# Designing a nanobody against a Burkholderia HrpB1/HrpK protein

The target is a Burkholderia protein of the HrpB1/HrpK family, associated with type III secretion.

Target sequence: MTDPSTIHDAWQAARQQGREAEAEALLQQLHAEAPASRESLTLRLCACIERGDYLDALHLASSAEGERFPELKALALYFLDDPLWRGIAQGLADDANPHVAMAMRKLLEEAPAGA

Starting nanobody (VHH): QVQLVESGGGLVQPGGSLRLSCAASGFTRSQRLLYTMGWFRQAPGQGLEAVAAIIDLGGSTYYADSVKGRFTISRDNSKNTLYLQMNSLRAEDTAVYYCAAGFLGSSFPPENFDYWGQGTLVTVSS

Backbone model:
């Protein structure tokens, strides 16, 4: 089984070098090996955001597989400037998963409207 | 245009401490949130060694075995500044230290990082 972090590194290198077909194949490989994992869905969503495809990010986060990870929806809505992101992020700021909690607190710090 | 600017290097005695700073500017909103930032170092005649990084959106950290327990990486999101607190410095820590940033980095091969600072020299010598 290929280590997901190794596939992620290869994808990053292909992206940086403008090798789009290879980068897409690596994302598909990661998805095929762990299609519903947090890591796979997060990488796919962040790729959408890097391209500026924020609605695609929201569609991914709102899919059956994406709804297991509500922090992804908060992130997509944040880039869409949809204020619904804040309520989701505030609800997750003390999540039992420390990576989720830290990510949501980072998002709230980035846009500290009304503190 | 993204810029990373290191500061805080210098001459220090063994057992001493230094704090390196990396001020980032010019990031897009997505880069500010999604980029991994980290520190690499290069001793004379050696290759680049990954020292420490804050990886993925959740802020996971990596430390090289040689610096665990002595170095602490941190990031001030309000200032878009990365820090490396270096304690209990040893002669083998002498190197040029580089700040680097890249999209959702992971195991830290240098080719995965999009932007690099100019480097700041740390010399540990009596």

The site is mostly helical, mixing hydrophobic residues such as W11, C46, Y78 and F79 with charged ones such as R15, E20, D81 and E110. Numbering runs sequentially along each chain rather than by an antibody scheme. Every structure and binding effect here is computed, not measured.

## Round 1: E111S

Binder E111, in CDR3, only grazes target Q16. Should I prioritize E111S when choosing which binders to make?

Result: Yes, predicted binding rises, and this becomes the running best. The S111 backbone hydrogen-bonds to Q16, perhaps because a smaller side chain lets the loop settle closer.

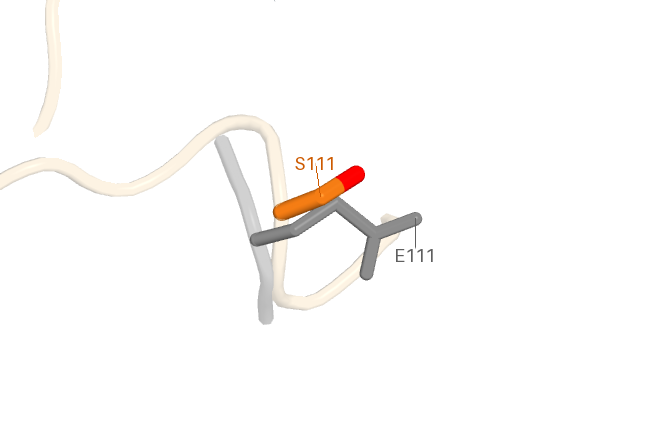
E111S, with the old side chain gray and the new one orange; target residues, otherwise blue, are too distant to appear. Each close-up shows one of several predicted models, with close polar atoms joined by dashes; the text counts only contacts that most of the models share.

## Round 2: R29Y + L34H

In CDR1, R29 lies against target Y78 and F79 and forms a salt bridge with D81, while binder L34 contacts target C46 and I49. Relative to the running best, is R29Y + L34H a tighter or a looser binder?

Result: Much looser, by prediction, and the pair is dropped. The variant cannot be placed reliably on the target. Losing the charge, putting histidine against a hydrophobic patch, or both could be responsible.

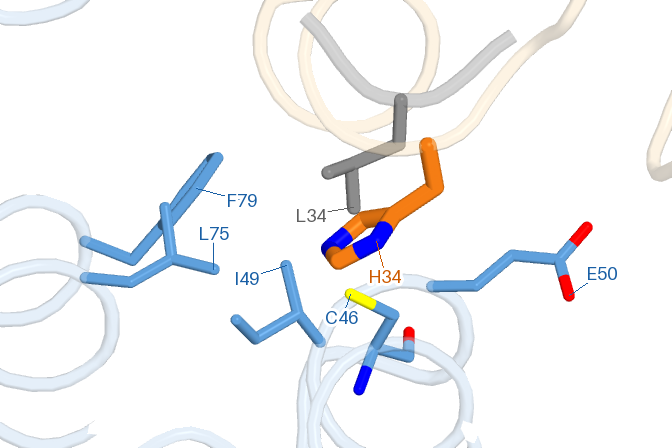
L34H, overlaid on the earlier pose, with target C46, I49, E50, L75 and F79.

## Round 3: F113D

CDR3 residue F113 makes only marginal contact with target Q16. Does F113D weaken or strengthen the binder's grip?

Result: It greatly weakens the predicted grip, so F113 stays. No dependable pose emerges. So little contact cannot explain this; the ring may instead support the loop's shape.

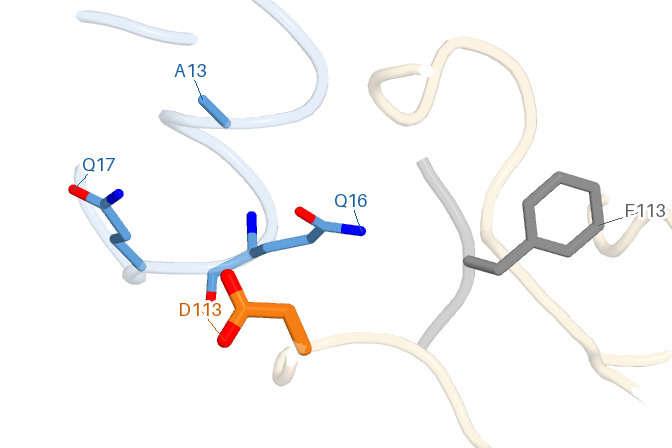
F113D, overlaid on the earlier pose, with target A13, Q16 and Q17.

## Round 4: G58W + N112S

G58, in CDR2, skims target H99, M102 and A103. N112, in CDR3, hydrogen-bonds to target D9 and rests against Q12. Does G58W + N112S deserve priority?

Result: Not particularly; predicted binding is about unchanged, and neither replacement is kept. W58 reaches a target patch including C46, L72 and L75, while S112 keeps Q12, but binder positions 107 and 112 lose hydrogen bonds to D9. Gains and losses may cancel.

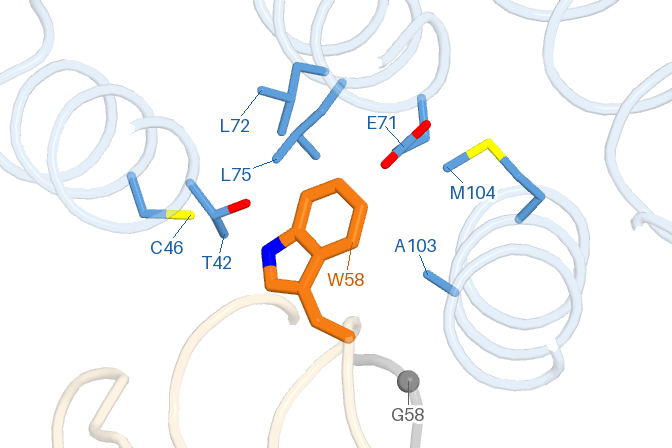
G58W among target T42, C46, E71, L72, L75 and A103.

## Round 5: S106H

S106, in CDR3, brushes target H8. Does the S106H variant bind more tightly or more loosely than the running best?

Result: Neither; computed affinity roughly matches, and serine stays. The new histidine sits against H8, apparently adding little.

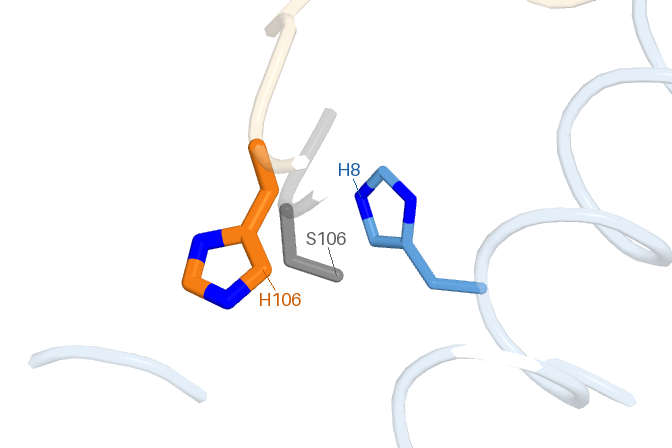
S106H beside target H8.

## Round 6: G105L

CDR3 residue G105 scarcely reaches target H8 and Q12. Could you advise whether G105L weakens or strengthens the grip?

Result: It strengthens the modelled grip and joins the running best. L105 leans on Q12, binder S106 gains a hydrogen bond to H8, and binder R75 no longer lies near the like-charged target K106. Leucine may fill space while restraining a flexible loop.

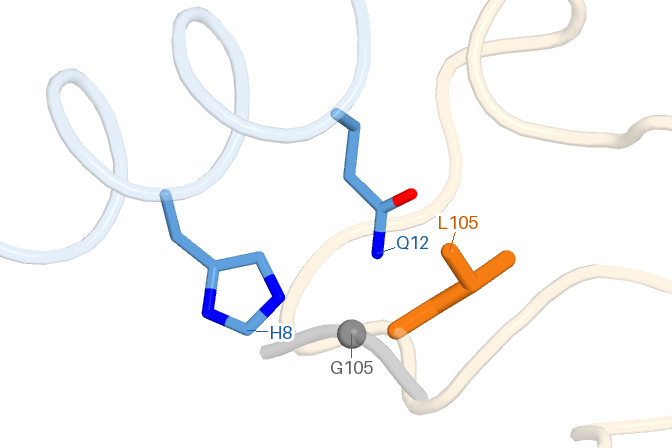
G105L with target H8 and Q12.

## Round 7: R29L + S106Q

Binder R29 engages the target's Y78 backbone, F79 and D81, while binder S106 hydrogen-bonds to target H8. Should I prioritize R29L + S106Q?

Result: No, predicted binding falls sharply, and the running best stands. The variant has no trustworthy placement. Leucine cannot supply arginine's salt bridge, a plausible cause, though the glutamine may contribute.

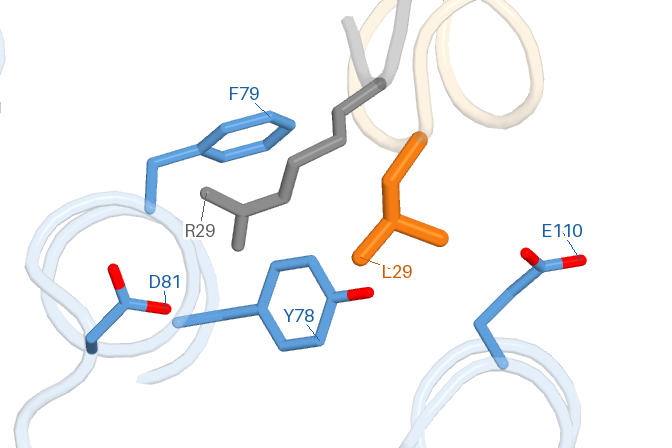
R29L, overlaid on the earlier pose, with target Y78, F79, D81 and E110.

## Round 8: F103P + P109K

In CDR3, F103 nestles among target W11, R15, C46, A47 and E50, whereas binder P109 has no lasting target contact. Is F103P + P109K tighter or looser than the running best?

Result: Tighter in the prediction, and both replacements carry forward. The pose shifts, leaving P103 just brushing R15 and E50. K109 meets target G18 and forms a salt bridge with E20, and binder T36 gains a hydrogen bond to target R15. The new charge pair and a reshaped loop may outweigh the lost aromatic contacts, but neither replacement can be credited alone.

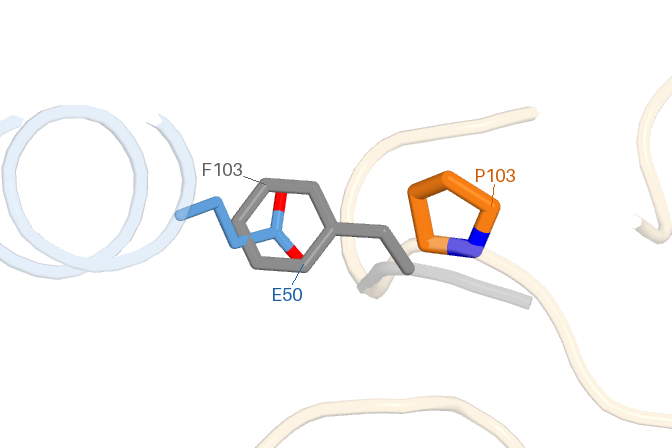
F103P near target E50, with the old binder overlaid on the new pose.

## Round 9: S106F

The backbone of binder S106 now hydrogen-bonds to target R15. Would S106F weaken or strengthen the hold on the target?

Result: It weakens the predicted hold severely and is discarded. F106 lies against target H8, E39 and L43 in a shifted pose, and binder positions 36, 104 and 106 lose their hydrogen bonds to R15. The ring seems to draw the loop away from that network.

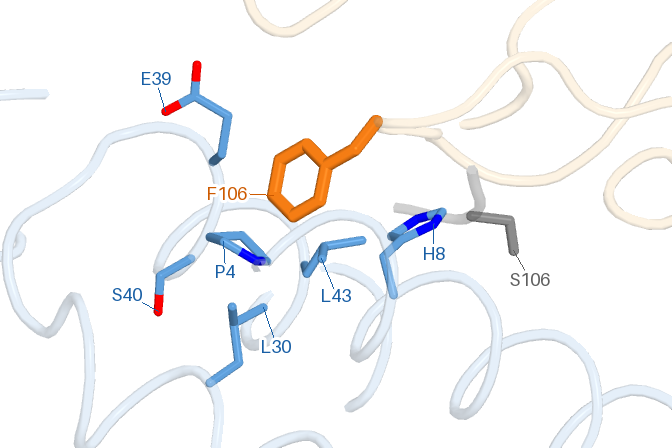
S106F with target H8, E39 and L43, the old binder overlaid on the new pose.

## Round 10: G58D

Binder G58 sits at the fringe of target H99, M102 and A103. Is G58D worth prioritizing?

Result: No, expected binding falls, so glycine stays. D58 hydrogen-bonds to H99, but binder T36 loses its bond to target R15, and binder L57 leaves target K106. Tryptophan is tolerated here in round 4, in a different background, so charge seems a likelier problem than size.

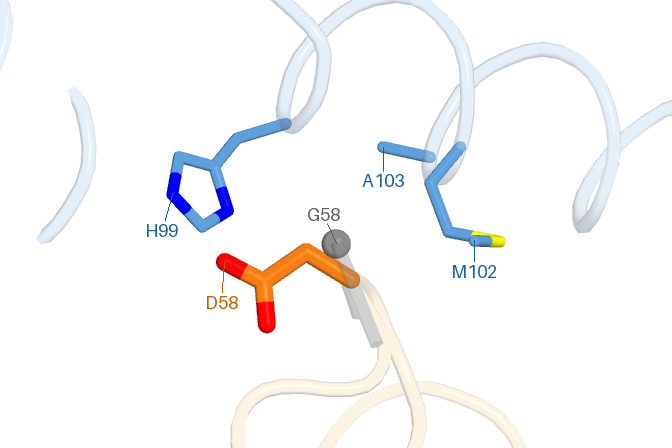
G58D with target H99, M102 and A103.

## Round 11: I55N + N112Y

I55, in CDR2, lightly contacts target Q12, R15 and Q16, and binder N112 now hydrogen-bonds to target E20. Does I55N + N112Y make a tighter or a looser binder?

Result: Far looser, as modelled, and neither is kept. N55 has no stable target contact, while Y112 meets target H8, D9 and Q12 in a shifted pose. Losing the E20 bond and binder T36's bond to R15 may matter, and either replacement could be the cause.

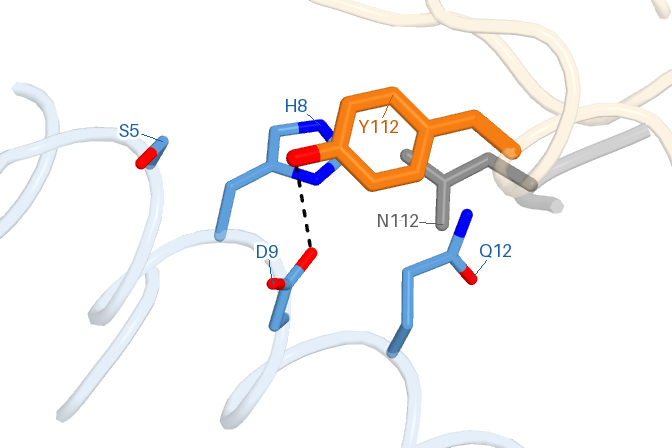
N112Y with target S5, H8, D9 and Q12, the old binder overlaid on the new pose.

## Round 12: L105F

Binder L105 now rests against target W11. Does L105F strengthen the grip or weaken it?

Result: It weakens the computed grip greatly, so leucine stays. F105 contacts target H8 instead, and hydrogen bonds to target R15, E50 and E109 disappear elsewhere. The rigid ring probably fits poorly where leucine sits.

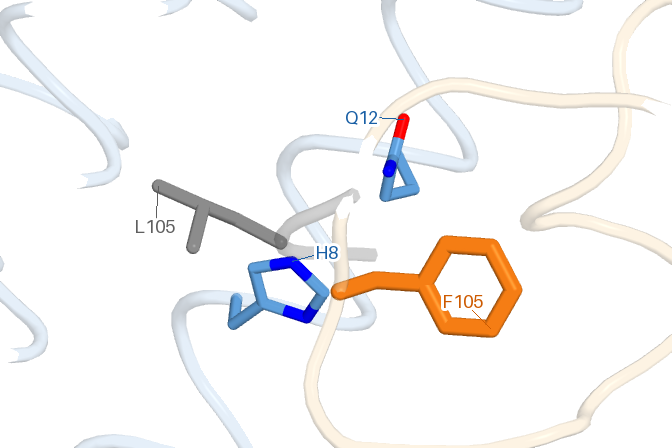
L105F with target H8 and Q12, the old binder overlaid on the new pose.

## Round 13: Y62F

Y62, in CDR2, lies against target Q16. Should Y62F move up my list of binders to make?

Result: There is no particular reason; predicted binding is essentially unchanged, and tyrosine stays. F62 keeps the contact, suggesting that the hydroxyl is dispensable.

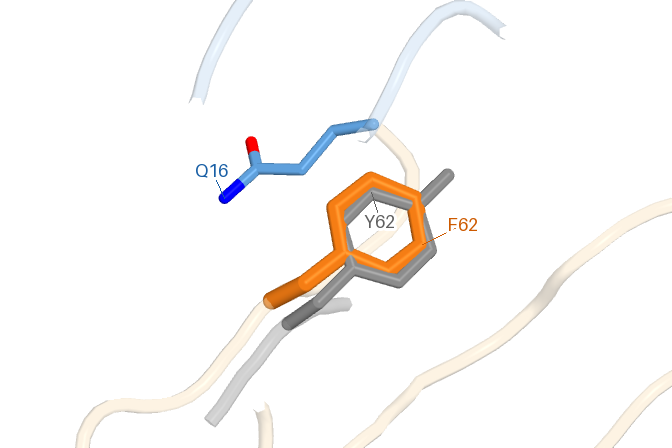
Y62F beside target Q16.

## Round 14: R29S + S106L

Binder R29 bonds to the target's Y78 and F79 backbones and pairs with D81. The backbone of binder S106 bonds to target R15. Against the running best, is R29S + S106L tighter or looser?

Result: Looser by prediction, and the pair is set aside. The binder adopts a different pose, with S29 disengaged and L106 against target R38, E39, T42 and L43. A lost anchor, a competing contact or both may explain the move.

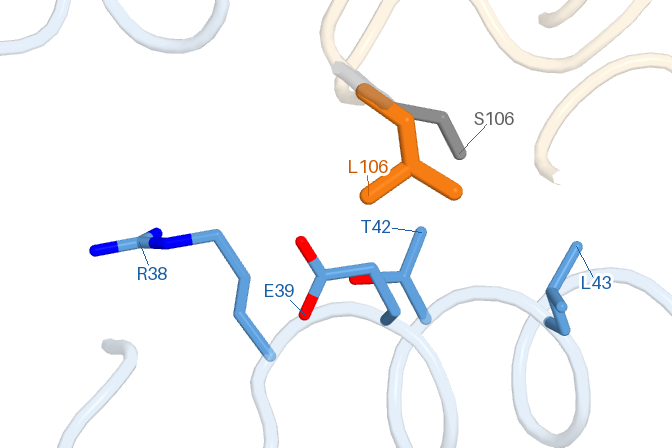
S106L with target R38, E39, T42 and L43, the old binder overlaid on the new pose.

## Round 15: P103R

Binder P103 hardly contacts target R15 and E50. Could you advise whether P103R weakens or strengthens the grip?

Result: Neither; the predicted grip is about the same, and proline stays. R103 remains equally peripheral and forms no salt bridge with E50, which may be why its charge adds little.

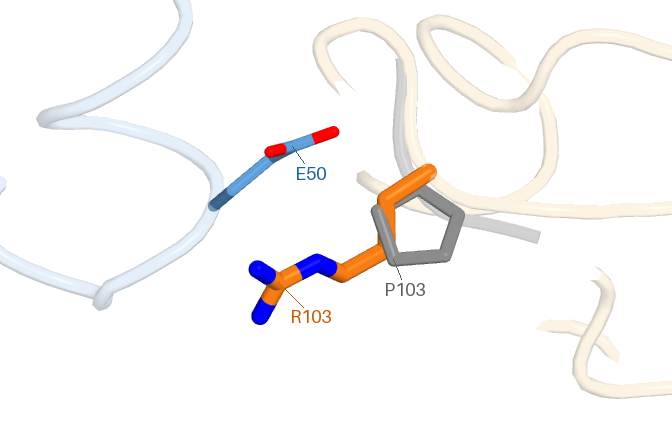
P103R near target E50.

## The overall best design

The best design carries E111S + G105L + F103P + P109K, all in CDR3. Its predicted binding is far better than the starting design's, with moderate confidence in the modelled interface.

Final sequence: QVQLVESGGGLVQPGGSLRLSCAASGFTRSQRLLYTMGWFRQAPGQGLEAVAAIIDLGGSTYYADSVKGRFTISRDNSKNTLYLQMNSLRAEDTAVYYCAAGPLLSSFKPSNFDYWGQGTLVTVSS

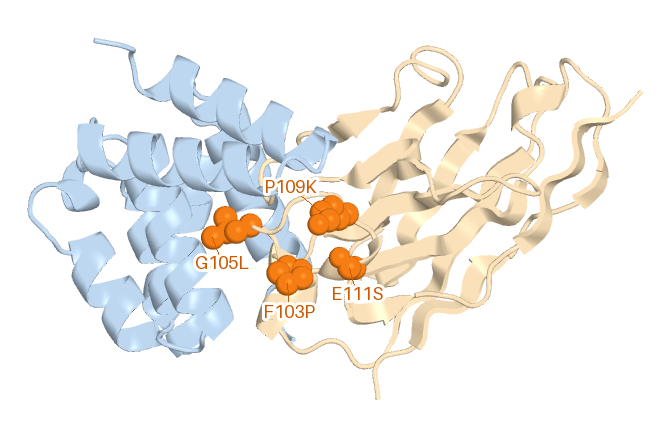
The final complex, with the target pale blue, the binder pale orange and side chains that differ from the start as orange spheres.

## What does this target want from a binder?

In CDR1, the predictions favor arginine at 29, facing target Y78, F79 and D81. Every variant lacking it fares worse, although each also carries another replacement. The best model also pairs binder R32 with target E110 and sets binder L33, L34 and L57 against largely hydrophobic surface, though none is tested alone.

In CDR3, they favor leucine at 105 against target W11, serine at 111, and phenylalanine rather than aspartate at 113. Lysine at 109, facing target E20, is favored together with proline or arginine at 103. Binder T36 and the CDR3 backbone hold target R15, while binder S107 and N112 hydrogen-bond to E20.

The predictions disfavor phenylalanine at binder positions 105 and 106, aspartate at 58, and I55N + N112Y. Each makes new contacts yet loses hydrogen bonding to target R15, so judge a replacement by what it costs across the whole interface.